# Designing a minibinder against RBBP9

RBBP9 is a eukaryotic serine hydrolase. The site addressed here is built mostly from loops around its active-site pocket, and includes a glycine-rich stretch, an acidic edge and some exposed hydrophobic side chains. The binder is a helical protein of 72 residues.

Target sequence: MDMEEVKVVIVPGNGAGNVEAANWYGWLHYKLKENNVKSILRNMPDPITARESVWLPFMQDELGCDENTIIVGHSSGAEAAMRYTETHKVKGIVLVSACVTDLGDANERASGYYNRLWQWDSIRANTGFIAQYGSTDDPFIPWLEQKEVADQLNSNLFKFEDKGHFMNTAFPELLAFLKSVL

Starting binder: DEERRRRLAAAMRRAVREVGYSRDPDELLRELVRLAREEGFSDEELLEFAERLLRQMGFRFSEEELRRRMGL

The two are predicted to dock like this:
């Protein structure tokens, strides 16, 4: 009996219809399974807008996020991870290509993640660790927003200059990090 | 100028969303061109951003090749 089974929940960026085929999500999911780590990766409801009112309940009720969960969030999934962690305890969060504003984008504004202050102290209090992957050449997310997340959360920031929006098909650095904390 | 860069970044995000993160560069470029034309961006602005986006996906197109694929 494993009363503290740790699981990794991968929350994709908005727009990923088939999440197993998008970016590095499927690669990481299957690598975790090969290493006997429980991993959850599911197609998300409302995938284009990623509304907070839809994604947060889905993360809790369908993906099973709880205090034994490491949430790996990419782009919109990073904001979902942060908002979830404002009010729920988790084992850890990994934020990839995170931002703090709607970037002046009507679709992002409609999501609801950016219409109020971020509760940075609550996020920090509700997670055991915060890792962050950011790249200064991200064409979607200005570096200053990624830096703000890192500064406010005091994250363990892995900073790159050539990974763009992290749309790579394999992510060995992240796998190595996860193995180090599991 | 900052606002214009934000609008183009938004068009790029929409293009990626519309093709579901497809690894087919021609699908992505077609959508980016369509969205950027709706917003009134110049061909030169579009080329710069398309090159940056495709490079991060592992493509190494010359400017001439990129222009050809985008119909510029």
């Amino acid at each position: 009996m494993d009363m503290e089974e740790v699981k990794v929940v991968i929350v994709p960026g908005n727009g990923a219809g088939n999440v197993e085929a998008a970016n590095w999500y499927g690669w990481l999911h299957y690598k975790l399974k090969e290493n006997n780590v429980k991993s959850i990766l599911r197609n998300m409801p409302d995938p284009i807008t990623a509304r907070e009112s839809v994604w947060l309940p889905f993360m809790q009720d369908e993906l099973g996020c709880d205090e034994n969960t490491i949430i790996v969030g990419h782009s919109s999934g990073a904001e979902a991870a942060m908002r979830y962690t404002e009010t729920h305890k988790v084992k850890g969060i990994v934020l990839v290509s995170a931002c703090v504003t709607d970037l002046g984008d009507a679709n992002e504004r409609a999501s609801g993640y950016y219409n109020r202050l971020w509760q940075w102290d609550s996020i920090r209090a509700n997670t055991g660790f915060i890792a962050q992957y950011g790249s200064t050449d991200d064409p979607f997310i200005p570096w200053l927003e990624q830096k703000e997340v890192a500064d406010q959360l005091n994250s363990n920031l892995f900073k790159f200059e050539d990974k763009g929006h992290f749309m790579n098909t394999a992510f060995p650095e992240l796998l190595a990090f996860l193995k180090s904390v599991l | 100028d900052e606002e214009r860069r934000r609008r183009l970044a938004a068009a790029m995000r929409r293009a990626v969303r519309e093709v579901g993160y497809s690894r087919d560069p021609d699908e992505l470029l077609r959508e980016l061109v369509r969205l950027a034309r709706e917003e009134g961006f110049s061909d030169e602005e579009l080329l710069e951003f398309a090159e940056r986006l495709l490079r991060q996906m592992g493509f190494r197109f010359s400017e001439e090749e990129l222009r050809r694929r985008m119909g510029l």

All structures and binding effects described here are computed, not measured. Each variant is made from the best design so far and compared with it. Mutations are always in the binder.

## The first helix and the loop after it

The first variant, Met12 to Pro, is predicted to bind much more weakly. Met12 lies in the first helix, against the target's Pro139 and Phe140. Proline shortens the side chain and removes a backbone NH needed for helical hydrogen bonding, which may be why no reliable complex emerges.

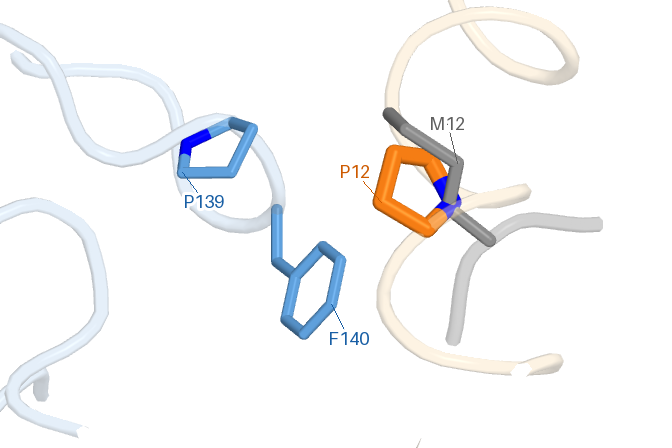
Met12 to Pro, overlaid on the earlier pose near target Pro139 and Phe140, with the old side chain gray, the new one orange and target residues blue. These views use one predicted model apiece and draw its polar contacts as dashes; only those that persist from model to model count as bonds in the text.

Combining Tyr21 to Trp with Arg23 to Met also gives much weaker predicted binding. In the binder's loop, Tyr21 hydrogen bonds to the backbone of target Asn14 and nestles against Gly15, Ala16, Ala22, Asn23 and Met167, while Arg23 touches target Thr169. Tryptophan may be too bulky for that niche, but the docking becomes uncertain and neither mutation is isolated.

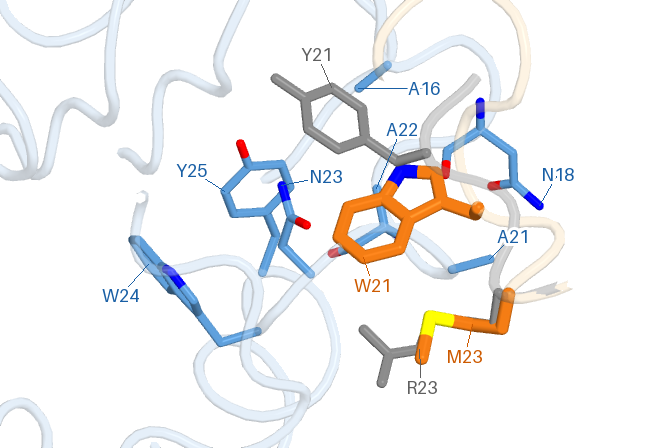
Tyr21 to Trp and Arg23 to Met, overlaid on the earlier pose near target Ala16, Ala22, Asn23 and Trp24.

With Tyr21 to Thr alone, the binder is expected to bind far more weakly, and it finds no dependable placement. Threonine keeps a hydroxyl, but probably lacks the reach to contact target Asn14 or fill the space the ring occupied.

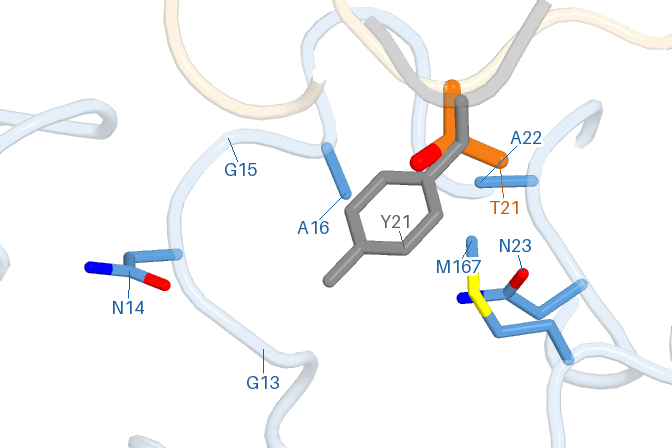
Tyr21 to Thr, with target Asn14, Gly15, Ala16, Asn23 and Met167.

Met12 to Lys is predicted to bind much more weakly, again without a credible complex. Lysine suits a helix, but would bring a charge beside the target's Pro139 and Phe140. Together with the proline result, this suggests the starting design depends on methionine's nonpolar packing.

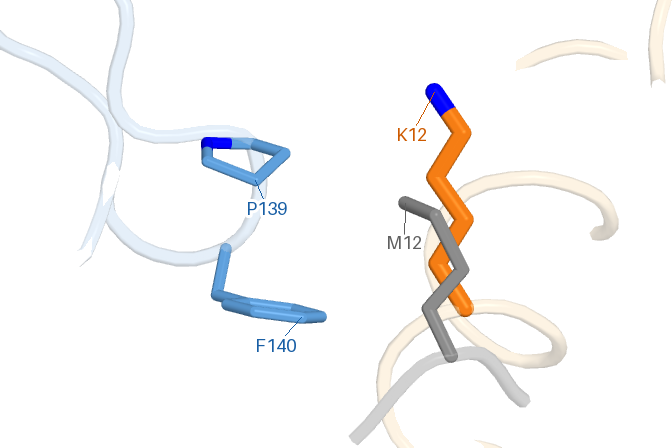
Met12 to Lys, with target Pro139 and Phe140.

For Glu51 to Arg plus Met57 to Arg, both in the third helix, computed binding is far weaker. Glu51 has no lasting target contact, whereas Met57 rests on target Met167. No trustworthy pose remains. A charge against that methionine is a plausible cause, though the charge reversal at position 51 could contribute.

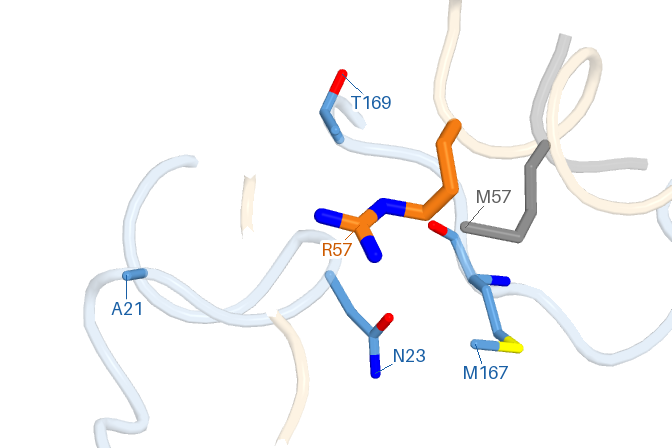
Met57 to Arg, with target Ala21, Asn23, Met167 and Thr169.

Ala10 to Ile is predicted to bind much more tightly. In the first helix, alanine only grazes target Asp105, while the larger isoleucine packs against both Gly104 and Asp105. The binder's Arg13 changes partners too: it leaves target Leu103 and its salt bridge with Asp105, pairs with Glu108 and hydrogen bonds to Ser75. Binder Met12 loses contact with target Pro139. The added bulk seems to reseat the helix, directing Arg13 toward the catalytic serine. This becomes the best design so far.

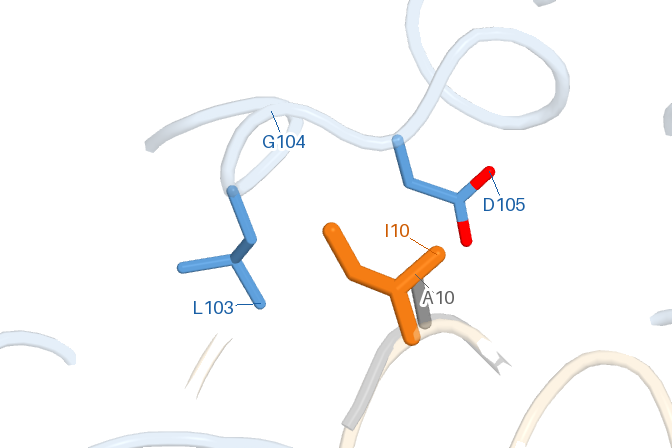
Ala10 to Ile, with target Leu103, Gly104 and Asp105.

## Around Phe140 and the acidic edge

Arg6 to Lys with Leu53 to Met is modelled as binding much more weakly. Either residue at position 6 only skims the target near Leu103. In the third helix, Met53 keeps leucine's contact with target Phe140 and adds Met167. However, binder Arg13 returns to target Asp105, abandoning Ser75 and Glu108, which may outweigh the extra packing.

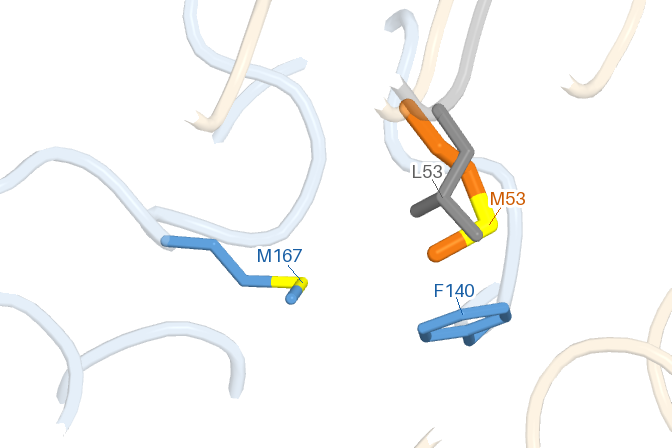
Leu53 to Met, with target Phe140 and Met167.

Pairing Arg13 to Val with Tyr21 to Leu yields far weaker predicted binding and no settled pose. Valine cannot reproduce arginine's bonds to target Ser75 and Glu108, and leucine lacks the flat ring that lay along target Gly15 and Ala16. Either loss could be responsible.

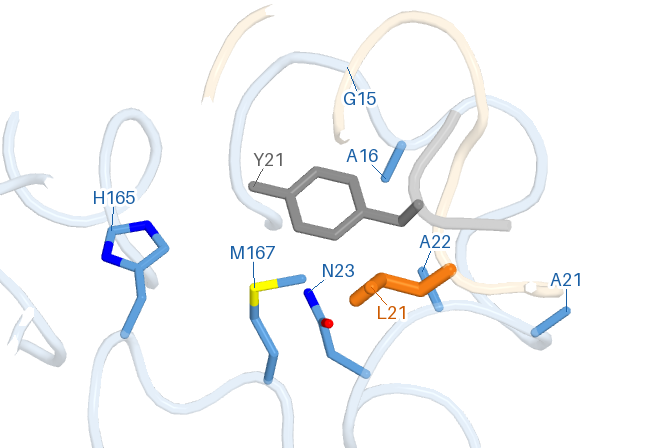
Tyr21 to Leu, overlaid on the earlier pose near target Gly15, Ala16, Asn23 and Met167.

The variant with Arg13 to Ile and Arg17 to Asn is also expected to bind much more weakly. Arg17, a helical turn beyond Arg13, forms salt bridges with target Asp105 and Glu108 and touches Gly15 and Asn107. Removing both positive charges leaves this acidic edge without its partners, a likely reason the complex can no longer be placed reliably.

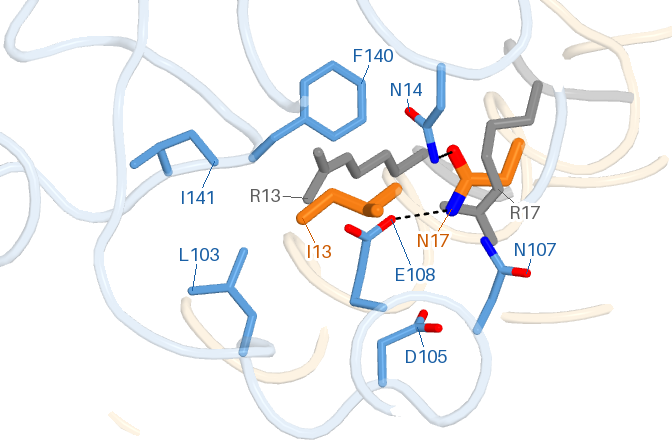
Arg13 to Ile and Arg17 to Asn, with target Asp105, Asn107, Glu108 and Phe140.

Val16 to Ile together with Phe49 to Val is predicted to bind more weakly. In the first helix, Ile16 keeps valine's contact with target Met167 but loses Phe140. In the third, Val49 falls short of target Pro139 and Phe140, which phenylalanine covered. Binder Gln56 gains a hydrogen bond to the backbone of target His165, apparently too little to offset the thinner hydrophobic packing.

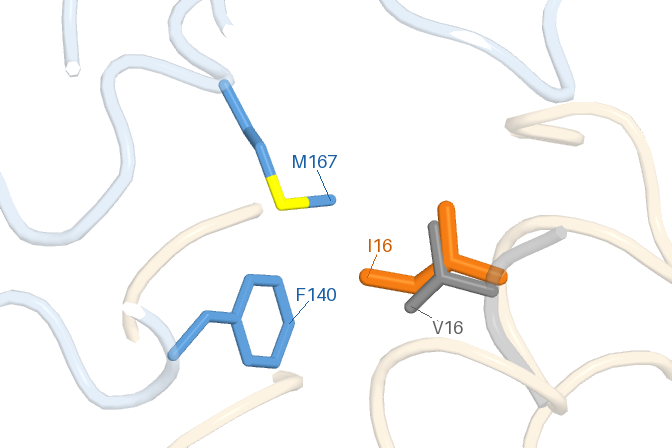
Val16 to Ile, with target Phe140 and Met167.

Predicted binding is much weaker for Arg17 to His with Arg23 to Asn, and the pose is unresolved. Histidine is shorter and mostly neutral, so it is a poor substitute opposite target Asp105 and Glu108. Arg23's hydrogen bond to the backbone of target Met167 is also at stake, so the cause could lie at either position.

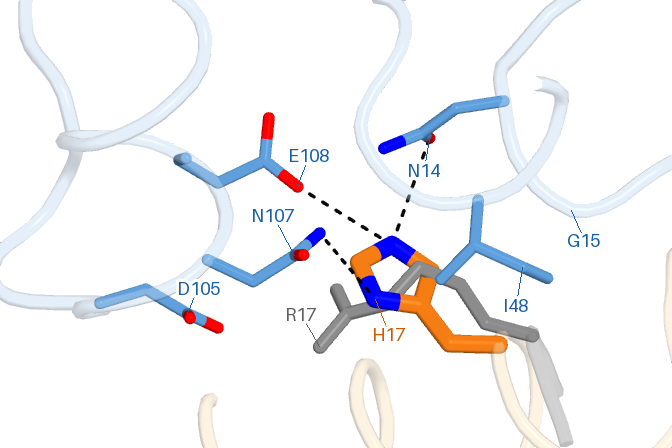
Arg17 to His, with target Gly15, Asp105, Asn107 and Glu108.

Arg6 to Lys with Phe49 to Tyr leaves predicted binding about the same, and is not carried forward. Lys6 brushes target Leu103 as arginine did. Tyr49 no longer holds steadily against target Pro139 and Phe140, so that contact appears dispensable here. Since Lys6 is tolerated in this pairing, Leu53 to Met becomes the likelier cause of the earlier decline.

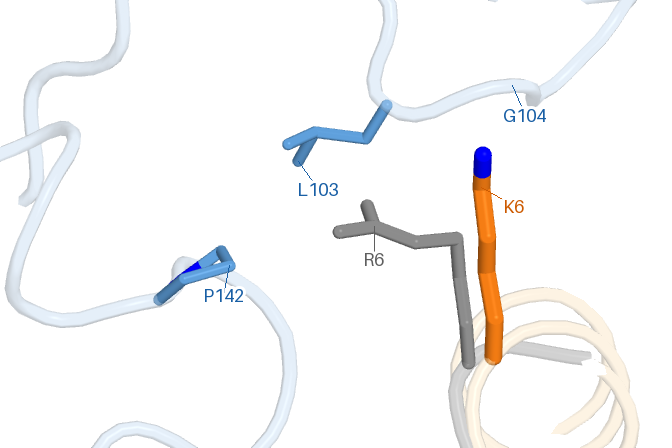
Arg6 to Lys, with target Leu103, Gly104 and Pro142.

## The third helix and its surroundings

Gly20 to Gln plus Gln56 to Ser is computed to bind far more weakly. In the binder's loop, Gly20 lies close to target Gly15, Ala16 and Gly17, while Gln20 grazes only Gly15. Gln56 had packed on target Pro139 and Gly164 and hydrogen bonded to the backbone of Asp137. Ser56 stays by Gly164 but bonds to the backbones of target His165, Met167 and Asn168. Meanwhile, binder Arg13 loses target Ser75, and Arg17 loses its bridge to Asp105. The new hydrogen bonds seem to come with a less favorable seating.

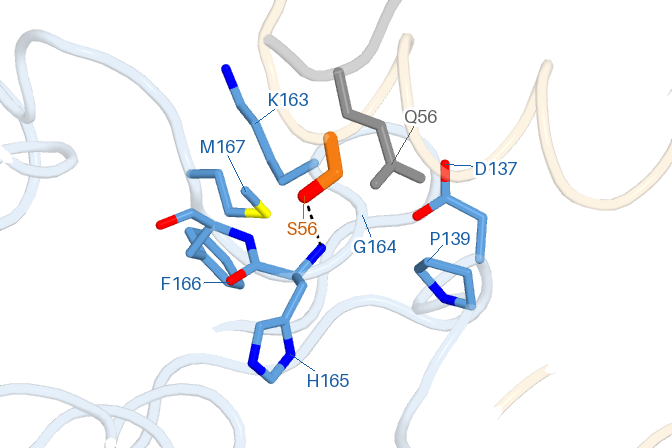
Gln56 to Ser, with target Asp137, Pro139, Gly164, His165 and Met167.

Leu32 to Met plus Gln56 to Ser is predicted to bind more tightly. Position 32, in the second helix, has no steady target contact with either side chain. Ser56 gives up glutamine's hydrogen bond and only skirts target Asp137 and the stretch from Asp162 to Gly164. Elsewhere, binder Tyr21 recovers its bond to the backbone of target Asn14, and Arg23 again touches Thr169. The binder may settle better, though neither mutation can be credited alone. Both are kept in the new best design so far. The contrast with the previous variant casts suspicion on Gln20, perhaps because that loop needs glycine's small size or flexibility.

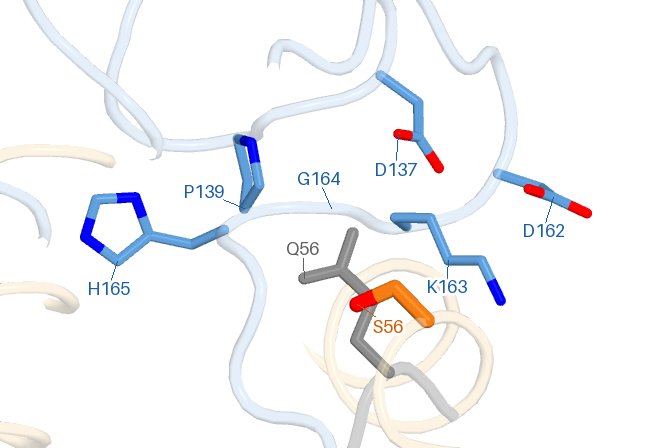
Gln56 to Ser, with target Asp137, Asp162, Lys163 and Gly164.

Met57 to Ala is expected to bind more weakly. Alanine still touches target Met167, but other contacts disappear: binder Val16 with target Met167, Arg17 with Gly15, and Tyr21's hydrogen bond to Asn14. Methionine's long nonpolar side chain probably supports the surrounding interface, which would fit the earlier arginine variant too.

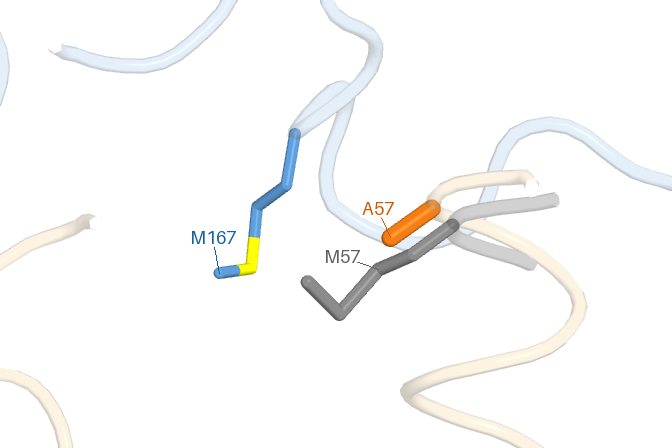
Met57 to Ala, with target Met167.

Leu46 to Ile makes essentially no difference to predicted binding and is not retained. Neither residue contacts the target steadily from this part of the third helix, and their hydrophobic bulk is similar.

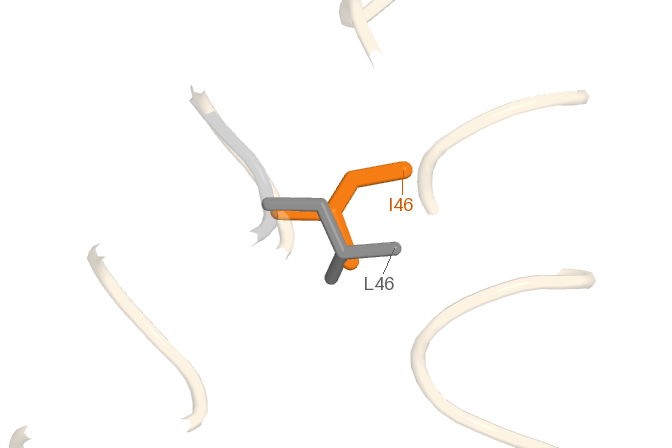
Leu46 to Ile, with no target residue near enough to draw.

With Glu31 to Lys and Arg52 to Pro, predicted binding is again about unchanged, so neither is kept. These positions, in the second and third helices, have no stable target contact before or after. Binder Leu53 does slip off target Phe140, possibly because the adjacent proline distorts the helix, but the contacts do not explain why this costs so little.

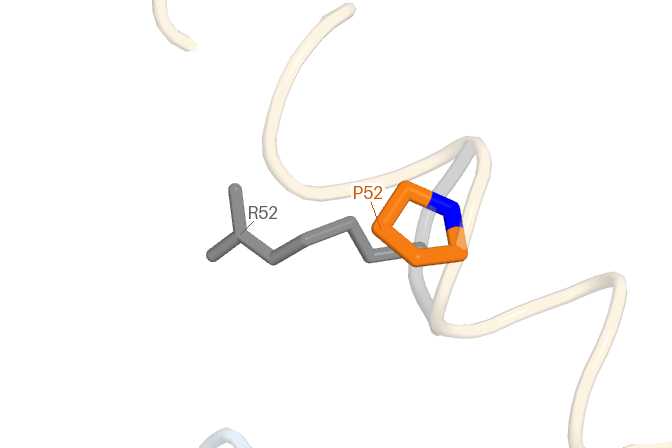
Arg52 to Pro, with no target residue near enough to draw.

## The resulting design and what RBBP9 favors

The best design overall carries Ala10 to Ile, Leu32 to Met and Gln56 to Ser. It is predicted to bind much more tightly than the starting binder, with a confidently modelled interface.

Final binder: DEERRRRLAIAMRRAVREVGYSRDPDELLREMVRLAREEGFSDEELLEFAERLLRSMGFRFSEEELRRRMGL

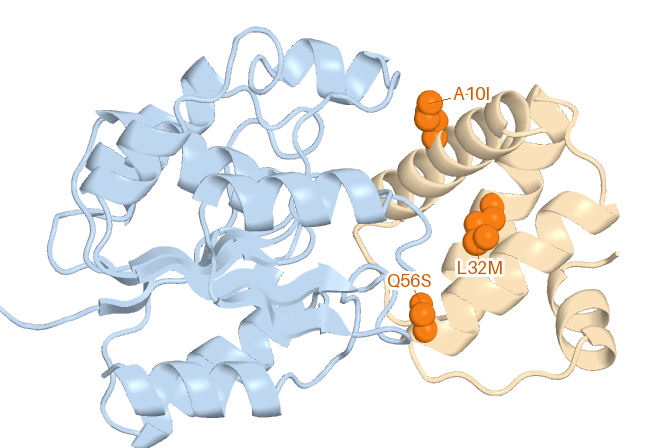
The final complex, with the target pale blue, the binder pale orange and side chains that differ from the start as orange spheres.

At the acidic edge, the predictions favor isoleucine's bulk at binder position 10 and long, positive side chains at 13 and 17. Arg13 reaches target Ser75 and Glu108, while Arg17 bridges Asp105 and Glu108, though these arginines were only replaced alongside other mutations. Position 21 favors tyrosine, which lies along the target's glycine-rich loop and bonds to the backbone of Asn14.

The target's Phe140 and Met167 favor nonpolar partners, supplied by binder Val16, Leu53 and Met57. Binder Phe49 also contributes packing, but appears more forgiving. Serine at 56 is favored in combination with Met32, and glycine is the safer choice at 20.

The predictions argue against proline or lysine at 12, a short side chain at 21 or 57, and removing the charges at 13 and 17. They also caution against adding local contacts that draw binder Arg13 away from target Ser75.